Engineer: The target is the FAD assembly factor SdhE: MNDDSSAAAAQRKRLYWHSRRGMWELDLLLIPFLEARYDDLEASDQAAFRALLEEEDQDLFAWMMRREWPEDPERRRIVQMIVEHAESTDNDSRRAL

The starting antibody Fv is: VH: QVQLQQSGPRLVRPSQTLSLTCAISGDSVSNEEVYWSWIRQSPSRGLEWLGRTGYFGRWVNEYAVSVKSRITVNPDTSRNQFTLQLNSVTPEDTALYYCARRPFRFDPRSSDYWGQGTLVTVSS VL: QSALTQPASVSGSPGQSITISCTGTSSKNVYLDIVTWYQQHPDKAPKVLLYYADERPSGVSSRFSGSKSGNTASLTISGLQAEDQADYHCSSMTFSFRWVFGGGTKLTVL

In silico complex, binder last:
Amino acid sequence: MNDDSSAAAAQRKRLYWHSRRGMWELDLLLIPFLEARYDDLEASDQAAFRALLEEEDQDLFAWMMRREWPEDPERRRIVQMIVEHAESTDNDSRRAL
Amino acid sequence: QVQLQQSGPRLVRPSQTLSLTCAISGDSVSNEEVYWSWIRQSPSRGLEWLGRTGYFGRWVNEYAVSVKSRITVNPDTSRNQFTLQLNSVTPEDTALYYCARRPFRFDPRSSDYWGQGTLVTVSS
Amino acid sequence: QSALTQPASVSGSPGQSITISCTGTSSKNVYLDIVTWYQQHPDKAPKVLLYYADERPSGVSSRFSGSKSGNTASLTISGLQAEDQADYHCSSMTFSFRWVFGGGTKLTVL
């Protein structure tokens, strides 16, 4: 097995654990994005996603519900990608949480 | 133990405002882990979620599209309660009204807590 | 018209298994992966049976189970008992993050 492939898979599993906030709205947006998009993102967007997971749930909630937007442009970019992914998917393509 | 106690009128005239109160014991209306919701039930429409408030860094409200133009759900931290105001009622607003505490985080030992229900009739 | 469709009624005999469906009216209108199932006996408030489509709260019998496939969530009651006679409601969140209920299903135990 390729070591790069194994290390990426292990990191992704750790990110899954950190993405699962337990709050319904956040889980519905963060987990499907991680599963569908994270591995194919450019490195700067991957780093932005990892940084986003360090934010407080109340800020994440406000951003994911489109009530506010982050002031930081890199944060805003990754939040926009997450929201747009959720809008473009349907139940046939979603996995159980 | 969380308990929700409802109060308010049982008869309201058409075009008036329906106001109901849900008093909370065993929890705080500003609990950052739950939504405080109003749901109603009628034979013709079944259960119908009307809206909710919750404190999550700030008060966040959401309302059902069908009543959004007429409804307000307000927390009252000083009395540890929340209210429903539904303006311009018609006989179609006749229903059994519930308040409910709904957690927004997964917890295998949590469940929703519901008030006892208030039957409101809208009639001349 | 609700975003979630349930059969109006189902029936079964003691000891049998029955299934109640909850179907989104569109594949893009409600999140079925967070369906909550409620049981409601006459003159009582609804009580949670399942959340996240298939998770059981503490104190709910293992006779109640759930599943989700495509645009349909299902509640299965095995070993049907007289006290299971009640109304059953599914609920979930729309893609605009508003909660909705299905129309409800009356279960009769014969």
């Amino acid at each position: 097995m390729n070591d790069d492939s194994s290390a990426a898979a292990a990191q992704r599993k750790r990110l899954y654990w950190h993405s699962r906030r337990g709050m319904w709205e956040l889980d519905l947006l963060l987990i499907p994005f991680l599963e569908a998009r994270y591995d194919d993102l450019e490195a700067s967007d991957q780093a932005a996603f990892r940084a986003l997971l360090e934010e407080e749930d109340q800020d994440l909630f406000a951003w994911m519900m489109r009530r506010e937007w982050p002031e930081d442009p890199e944060r805003r970019r990754i939040v926009q990608m997450i929201v747009e992914h959720a809008e473009s998917t349907d139940n046939d393509s979603r996995r159980a949480l | 133990q969380v308990q929700l106690q409802q109060s308010g009128p049982r008869l309201v005239r058409p075009s008036q405002t329906l106001s109901l109160t849900c008093a909370i014991s065993g929890d705080s209306v500003s609990n950052e882990e739950v939504y405080w919701s109003w749901i109603r039930q009628s034979p013709s429409r079944g259960l119908e979620w009307l809206g909710r408030t919750g404190y999550f860094g700030r008060w966040v409200n959401e309302y059902a599209v069908s009543v959004k133009s007429r409804i307000t759900v307000n927390p009252d931290t000083s009395r540890n309660q929340f209210t429903l105001q539904l303006n311009s009622v018609t006989p179609e607003d006749t229903a059994l009204y519930y308040c409910a505490r709904r957690p927004f985080r997964f917890d295998p030992r949590s469940s929703d807590y519901w008030g006892q229900g208030t039957l409101v009739t809208v009639s001349s | 018209q609700s975003a979630l469709t349930q059969p109006a009624s189902v029936s079964g005999s003691p000891g049998q298994s029955i299934t109640i469906s909850c179907t989104g009216t569109s594949s893009k209108n409600v999140y079925l992966d967070i369906v909550t199932w409620y049981q409601q006996h006459p003159d009582k408030a609804p009580k949670v049976l399942l959340y996240y489509a298939d998770e059981r709260p503490s104190g709910v019998s293992s006779r109640f189970s759930g599943s989700k496939s495509g645009n349909t969530a299902s509640l299965t009651i095995s070993g049907l008992q007289a006290e299971d006679q009640a109304d059953y409601h599914c609920s979930s969140m729309t893609f605009s993050f508003r909660w909705v209920f299905g129309g409800g299903t009356k279960l009769t135990v014969l």

How does it sit on the target?

Analyst: All structures and binding effects here come from computation, not measurement. Numbering is sequential along each chain, and I mark antibody residues as heavy or light. Heavy CDR3 lies along target R21 to W24, while heavy CDR2 covers the helix around target F61. The light chain surrounds target W24 and L28 and reaches the C-terminal tail. This is our first working design.

Engineer: What does heavy F56R + heavy R105Y do?

Analyst: Heavy F56 rests on target M23, D57, Q58 and F61, and heavy R105 touches target R21 to M23 and forms a salt bridge with D57. The candidate is a poorer predicted binder. It cannot be placed reliably, so contacts cannot tell us which edit is responsible.

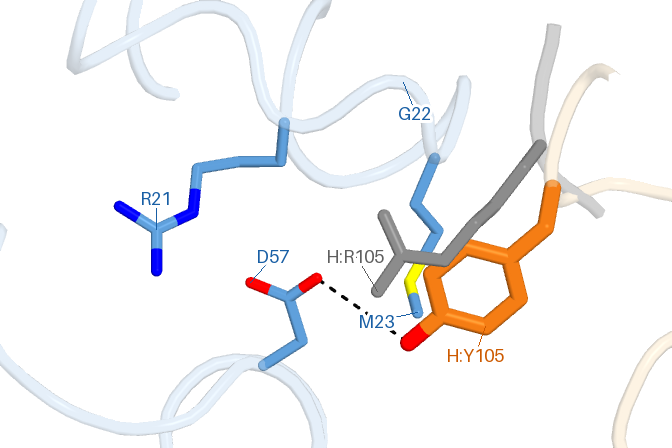
Heavy R105Y near target R21, G22, M23 and D57, with the old side chain gray, the new one orange and target residues blue. In every panel, a dashed line is a polar contact in that particular model; the text goes by what most predictions agree on, which may be fewer bonds.

Engineer: And light Y31Q + light M93N?

Analyst: Light Y31 contacts target L28 and R94, and light M93 contacts target W24 and E25. Computed binding goes down. The pose is uncertain, so lost hydrophobic packing is only a guess.

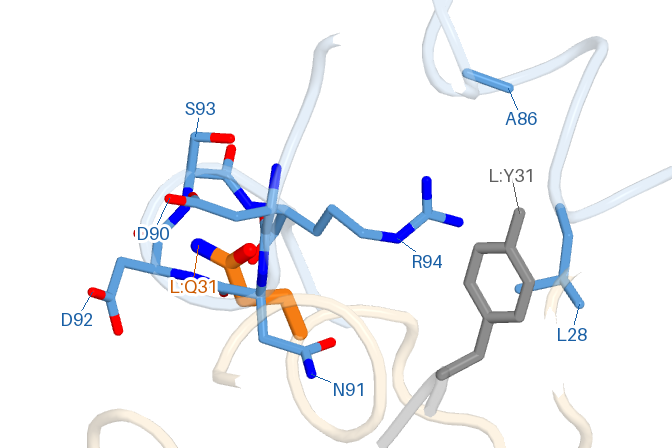
Light Y31Q, laid onto the earlier pose, near target L28 and R94.

Engineer: How about light F95P + light W99Y?

Analyst: Light F95 grazes target A86 and T89, while light W99 lies against target W24. Computed binding hardly changes, and neither edit is kept. In a shifted pose, the proline meets target A86 and D90, and the tyrosine still covers W24, apparently standing in for the larger ring.

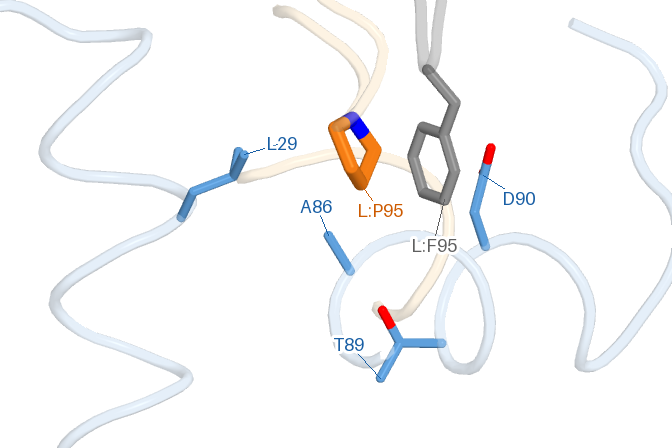
Light F95P beside target A86, T89 and D90.

Engineer: What happens with heavy R58S + light F95Y?

Analyst: Heavy R58 forms a salt bridge with target E68, and light F95 has only those glancing contacts. This is a better predicted binder and becomes the working design. The pose shifts, with the tyrosine against target L28, P32 and D90 and the serine just brushing target R66. Fuller packing may outweigh the lost salt bridges to target E68 and R67, though this pair cannot separate the edits.

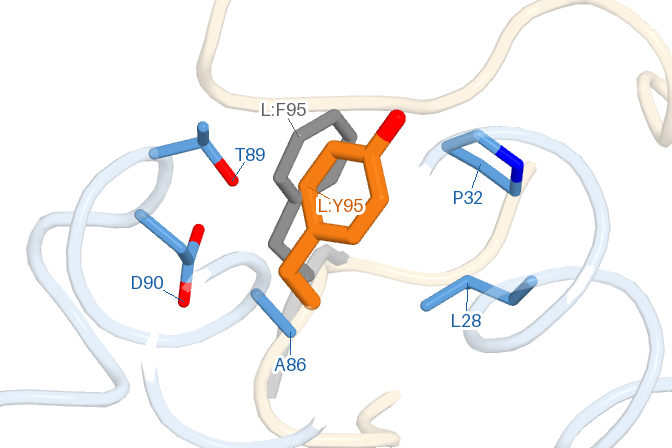
Light F95Y near target L28, P32 and D90, with the old binder laid onto the new pose.

Engineer: Does heavy P103L matter?

Analyst: The proline's backbone hydrogen-bonds to target W24. Computed binding stays level, so proline remains. Leucine makes the same bond, which probably depends little on the side chain.

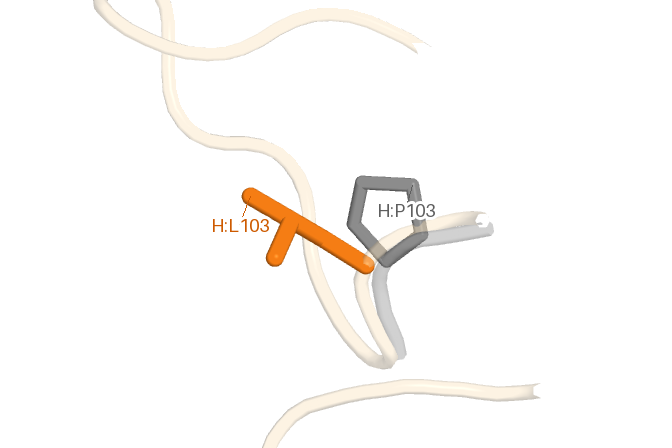
Heavy P103L, with no target residue close enough to draw.

Engineer: What about heavy F56L + light Y31E + light I34G?

Analyst: Heavy F56 occupies its original patch, light Y31 now touches target L28, I31 and P32, and light I34 touches target W24. The result is a poorer predicted binder. Leucine retains only target M23 and F61, glutamate only L28, and glycine scarcely reaches W24. Thinner packing across these sites is the likely cost.

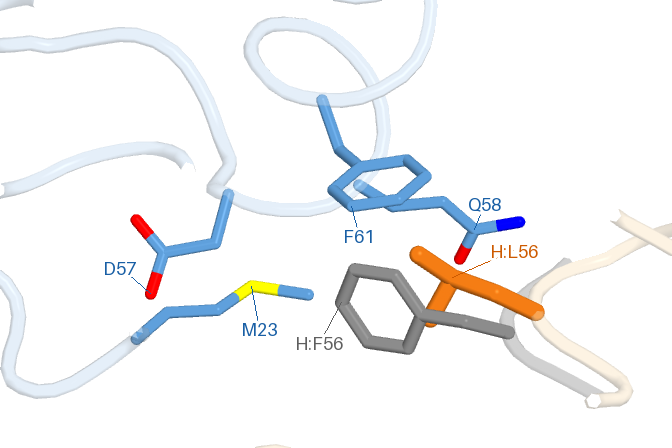
Heavy F56L beside target M23, D57, Q58 and F61.

Engineer: And heavy V60Y?

Analyst: The valine sits against target F61 and R66. Computed binding goes up sharply, and the edit joins the working design. Tyrosine spans target F61, M65 and R67, while heavy S58 and the backbone of heavy W59 gain hydrogen bonds to target R67. The ring seems to cover a largely nonpolar surface that valine is too short to fill.

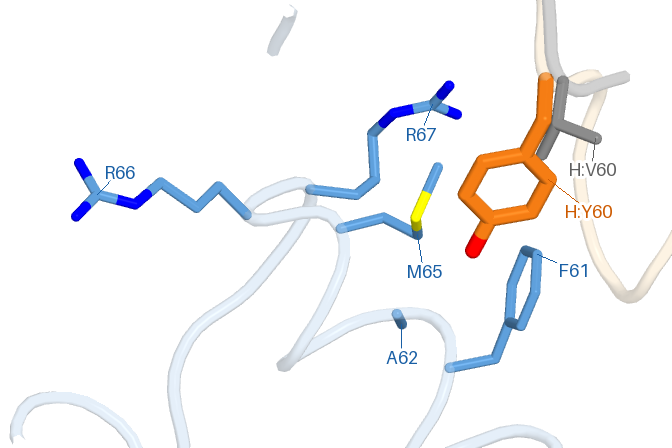
Heavy V60Y beside target F61, M65 and R67.

Engineer: How does light K28T + light S96L + light W99A fare?

Analyst: Light K28 contacts target T89, light S96 skims target D90 and S93, and light W99 covers target W24. Computed binding goes down. Leucine settles against target D90 and S93, but threonine makes little contact and alanine has no stable partner. Heavy CDR3 also loses backbone hydrogen bonds to target W24, so disturbance around that residue is a plausible cause.

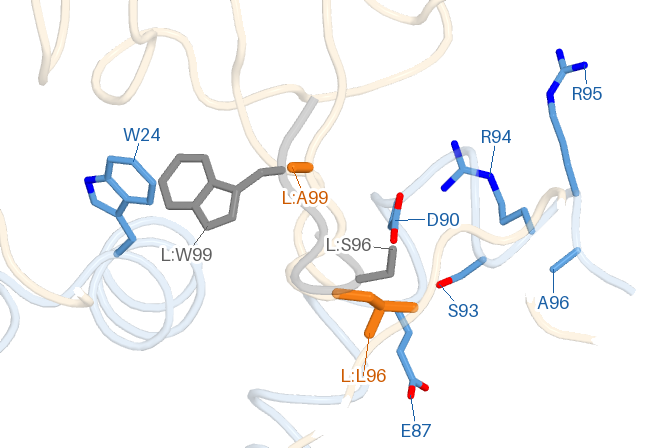
Light S96L + light W99A with target W24, D90 and S93.

Engineer: What if heavy S58R restores the arginine?

Analyst: The serine hydrogen-bonds to target R67. Computed binding is about the same, and serine stays. Arginine regains the salt bridge with target E68 to no clear benefit, which suggests that light F95Y drives the earlier paired gain.

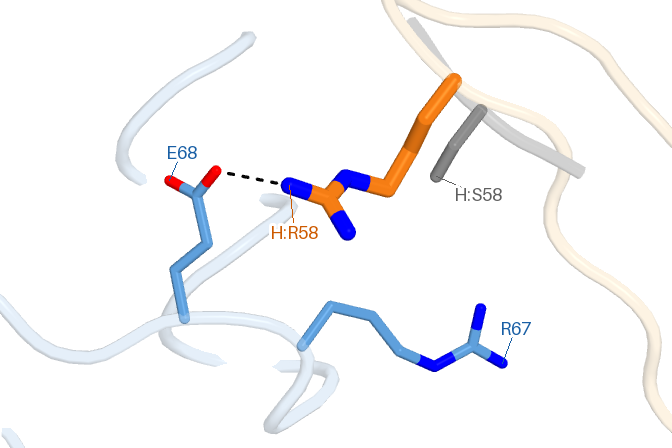
Heavy S58R beside target R67 and E68.

Engineer: What does heavy G54Y do?

Analyst: The glycine has no consistent target contact. This candidate is a far poorer predicted binder. Tyrosine reaches target F61, but the pose moves and hydrogen bonds to target W24 and R67 disappear. There is probably no room for a ring here without displacing its neighbours.

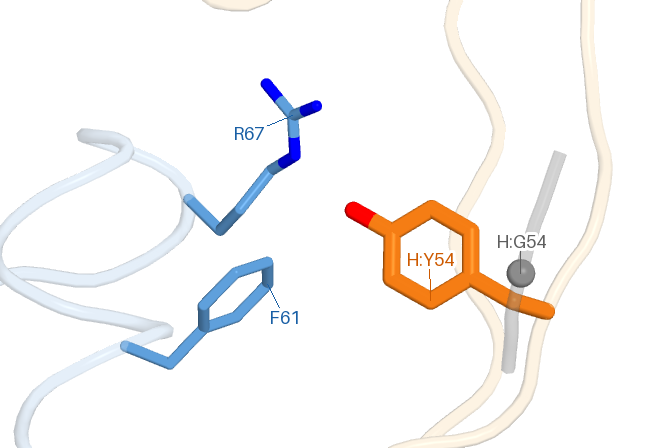
Heavy G54Y near target F61 and R67.

Engineer: And heavy E32S?

Analyst: The glutamate only brushes target Q58. Computed binding holds steady, and the edit is left out. Serine makes no lasting contact, as expected of a peripheral position.

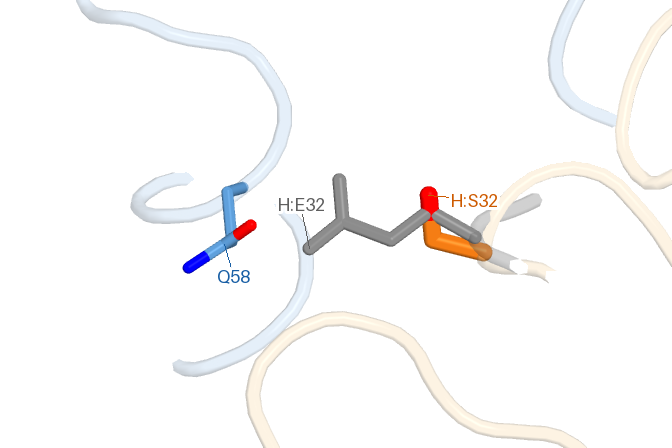
Heavy E32S near target Q58.

Engineer: How about heavy F106N + light Y95N + light R98L?

Analyst: Heavy F106 bonds backbone to backbone with target G22, light Y95 lies on target L28, T89 and D90, and light R98 has no regular target partner. Computed binding goes down. The backbone bond survives and leucine stays clear of the target, but light N95 makes only glancing contacts. Losing the tyrosine's packing is the likeliest explanation, though it is not isolated.

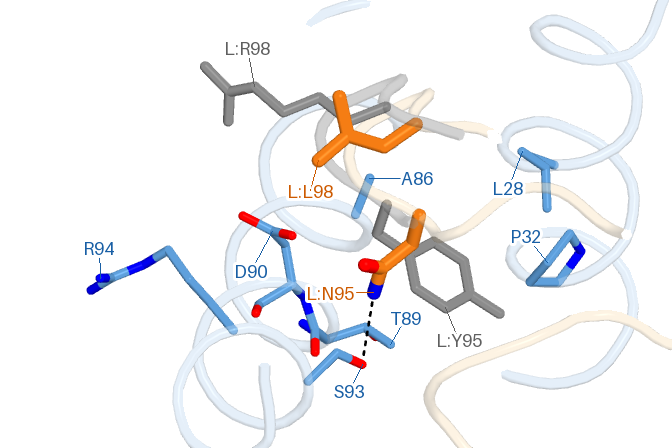
Light Y95N + light R98L near target L28, T89 and D90.

Engineer: What comes of heavy G57L + heavy Y60D?

Analyst: Heavy G57 grazes target Q58, and heavy Y60 covers target F61, M65 and R67. The pair gives a poorer predicted binder. Leucine meets target R67 and E68, and aspartate forms a salt bridge with R67 but leaves F61 and M65. Heavy F56 also slips off target M23 and D57. The charge pair apparently cannot make up for that packing.

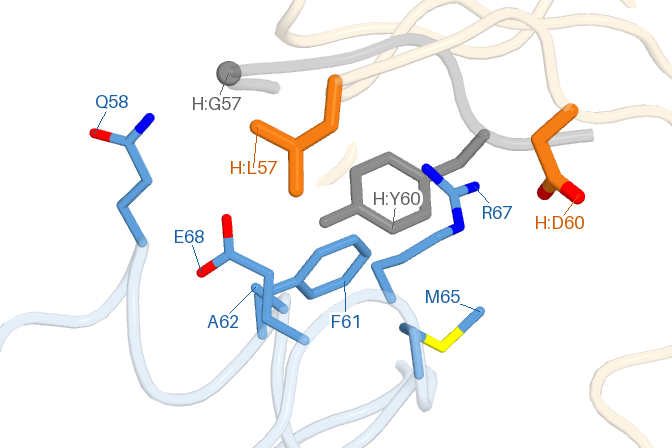
Heavy G57L + heavy Y60D near target F61, M65, R67 and E68.

Engineer: And heavy F104K + heavy R105K + light Y31G?

Analyst: Heavy F104 touches target M23 and F61 and bonds to W24 through its backbone. Heavy R105 pairs with target D57, and light Y31 covers target L28, I31 and P32. Computed binding is essentially unchanged, so the working design stands. Both lysines touch target M23, and heavy K105 keeps the salt bridge. The contacts do not explain why losing the tyrosine's packing and those backbone bonds costs so little.

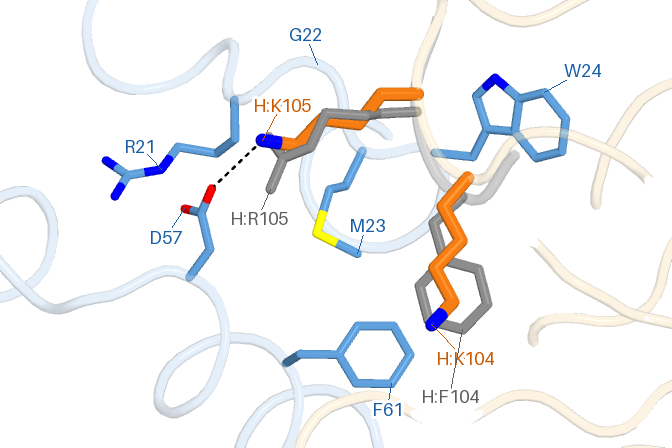
Heavy F104K + heavy R105K near target M23, W24 and D57.

Engineer: What about heavy Y60W + light Y51L + light F97I?

Analyst: Heavy Y60 lies across target F61, M65 and R67, light Y51 on target W24, and light F97 on target E25, L28, L29 and M65. Computed binding goes up, and all three edits enter the working design. Tryptophan adds target A62, leucine hardly reaches W24, and isoleucine keeps everything but L28. The broader ring may cover the helix better, but no single edit can take the credit.

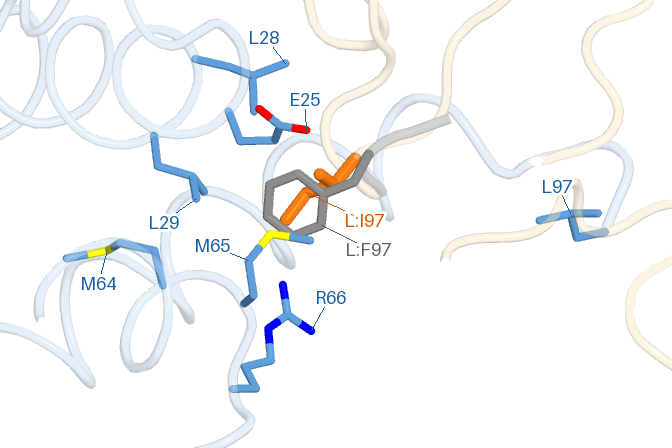
Light F97I beside target E25, L28, L29 and M65.

Engineer: What does heavy R105Y do alone?

Analyst: The arginine bonds to the backbone of target R21, rests on G22 and M23, and pairs with D57. Computed binding barely moves, and arginine is retained. Tyrosine keeps the packing and hydrogen-bonds to target D57, so the charge seems dispensable. That points to heavy F56R in the first candidate's decline, although the background differs.

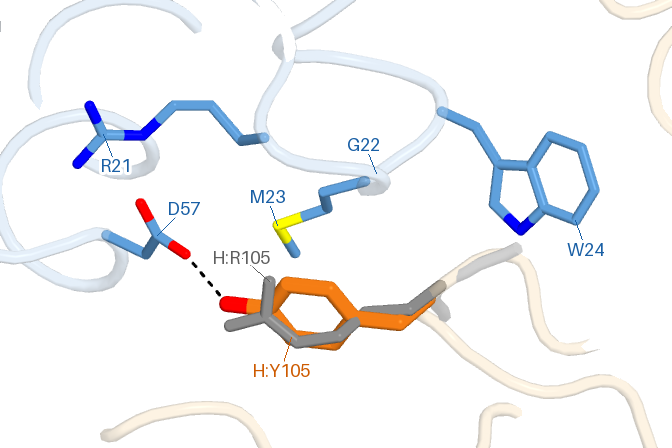
Heavy R105Y beside target G22, M23 and D57.

Engineer: And heavy W60Y + light N29Q?

Analyst: Heavy W60 spans target F61, A62, M65 and R67, and light N29 touches target S93. This is a poorer predicted binder. Tyrosine gives up target A62, glutamine only skims target D90, and light Y95 loses its contact with that residue. This fits a preference for tryptophan, but the light edit could contribute.

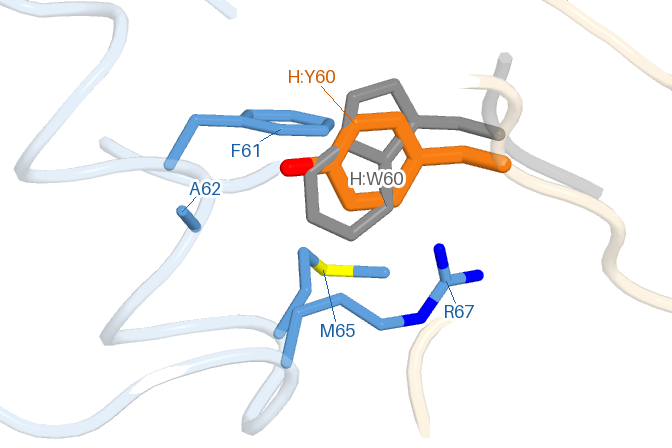
Heavy W60Y beside target F61, A62, M65 and R67.

Engineer: Which design comes out best overall?

Analyst: The one carrying heavy R58S + heavy V60W + light Y51L + light F95Y + light F97I. It is a far better predicted binder than the start, with a confidently modelled interface: VH: QVQLQQSGPRLVRPSQTLSLTCAISGDSVSNEEVYWSWIRQSPSRGLEWLGRTGYFGSWWNEYAVSVKSRITVNPDTSRNQFTLQLNSVTPEDTALYYCARRPFRFDPRSSDYWGQGTLVTVSS VL: QSALTQPASVSGSPGQSITISCTGTSSKNVYLDIVTWYQQHPDKAPKVLLLYADERPSGVSSRFSGSKSGNTASLTISGLQAEDQADYHCSSMTYSIRWVFGGGTKLTVL

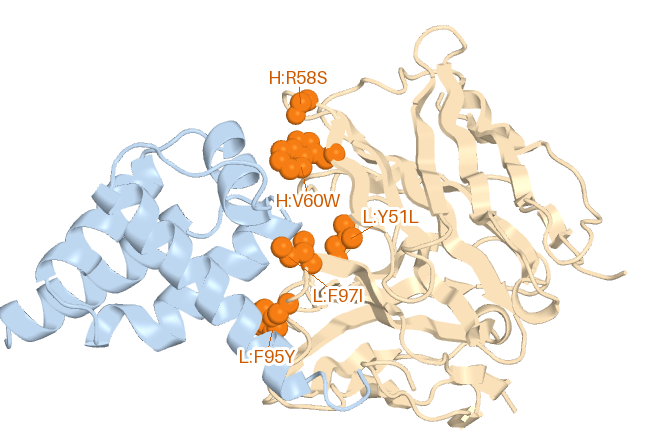
The final complex, with the target pale blue, the binder pale orange and side chains that differ from the start as orange spheres.

Engineer: So what does this target want from a binder?

Analyst: Most clearly, the predictions favor a large aromatic at heavy 60, over target F61 and M65. With less direct evidence, they favor tyrosine at light 95 between target L28 and D90, phenylalanine at heavy 56 against target M23 and F61, and an aromatic at light 99 against target W24.

Heavy CDR3 holds target G22 and W24 largely through its backbone and tolerates several side-chain changes, with arginine, lysine or tyrosine at heavy 105 all reaching target D57. The predictions argue against bulk at heavy G54, and against trading the key aromatic contacts for small or charged side chains, even when a salt bridge forms in return.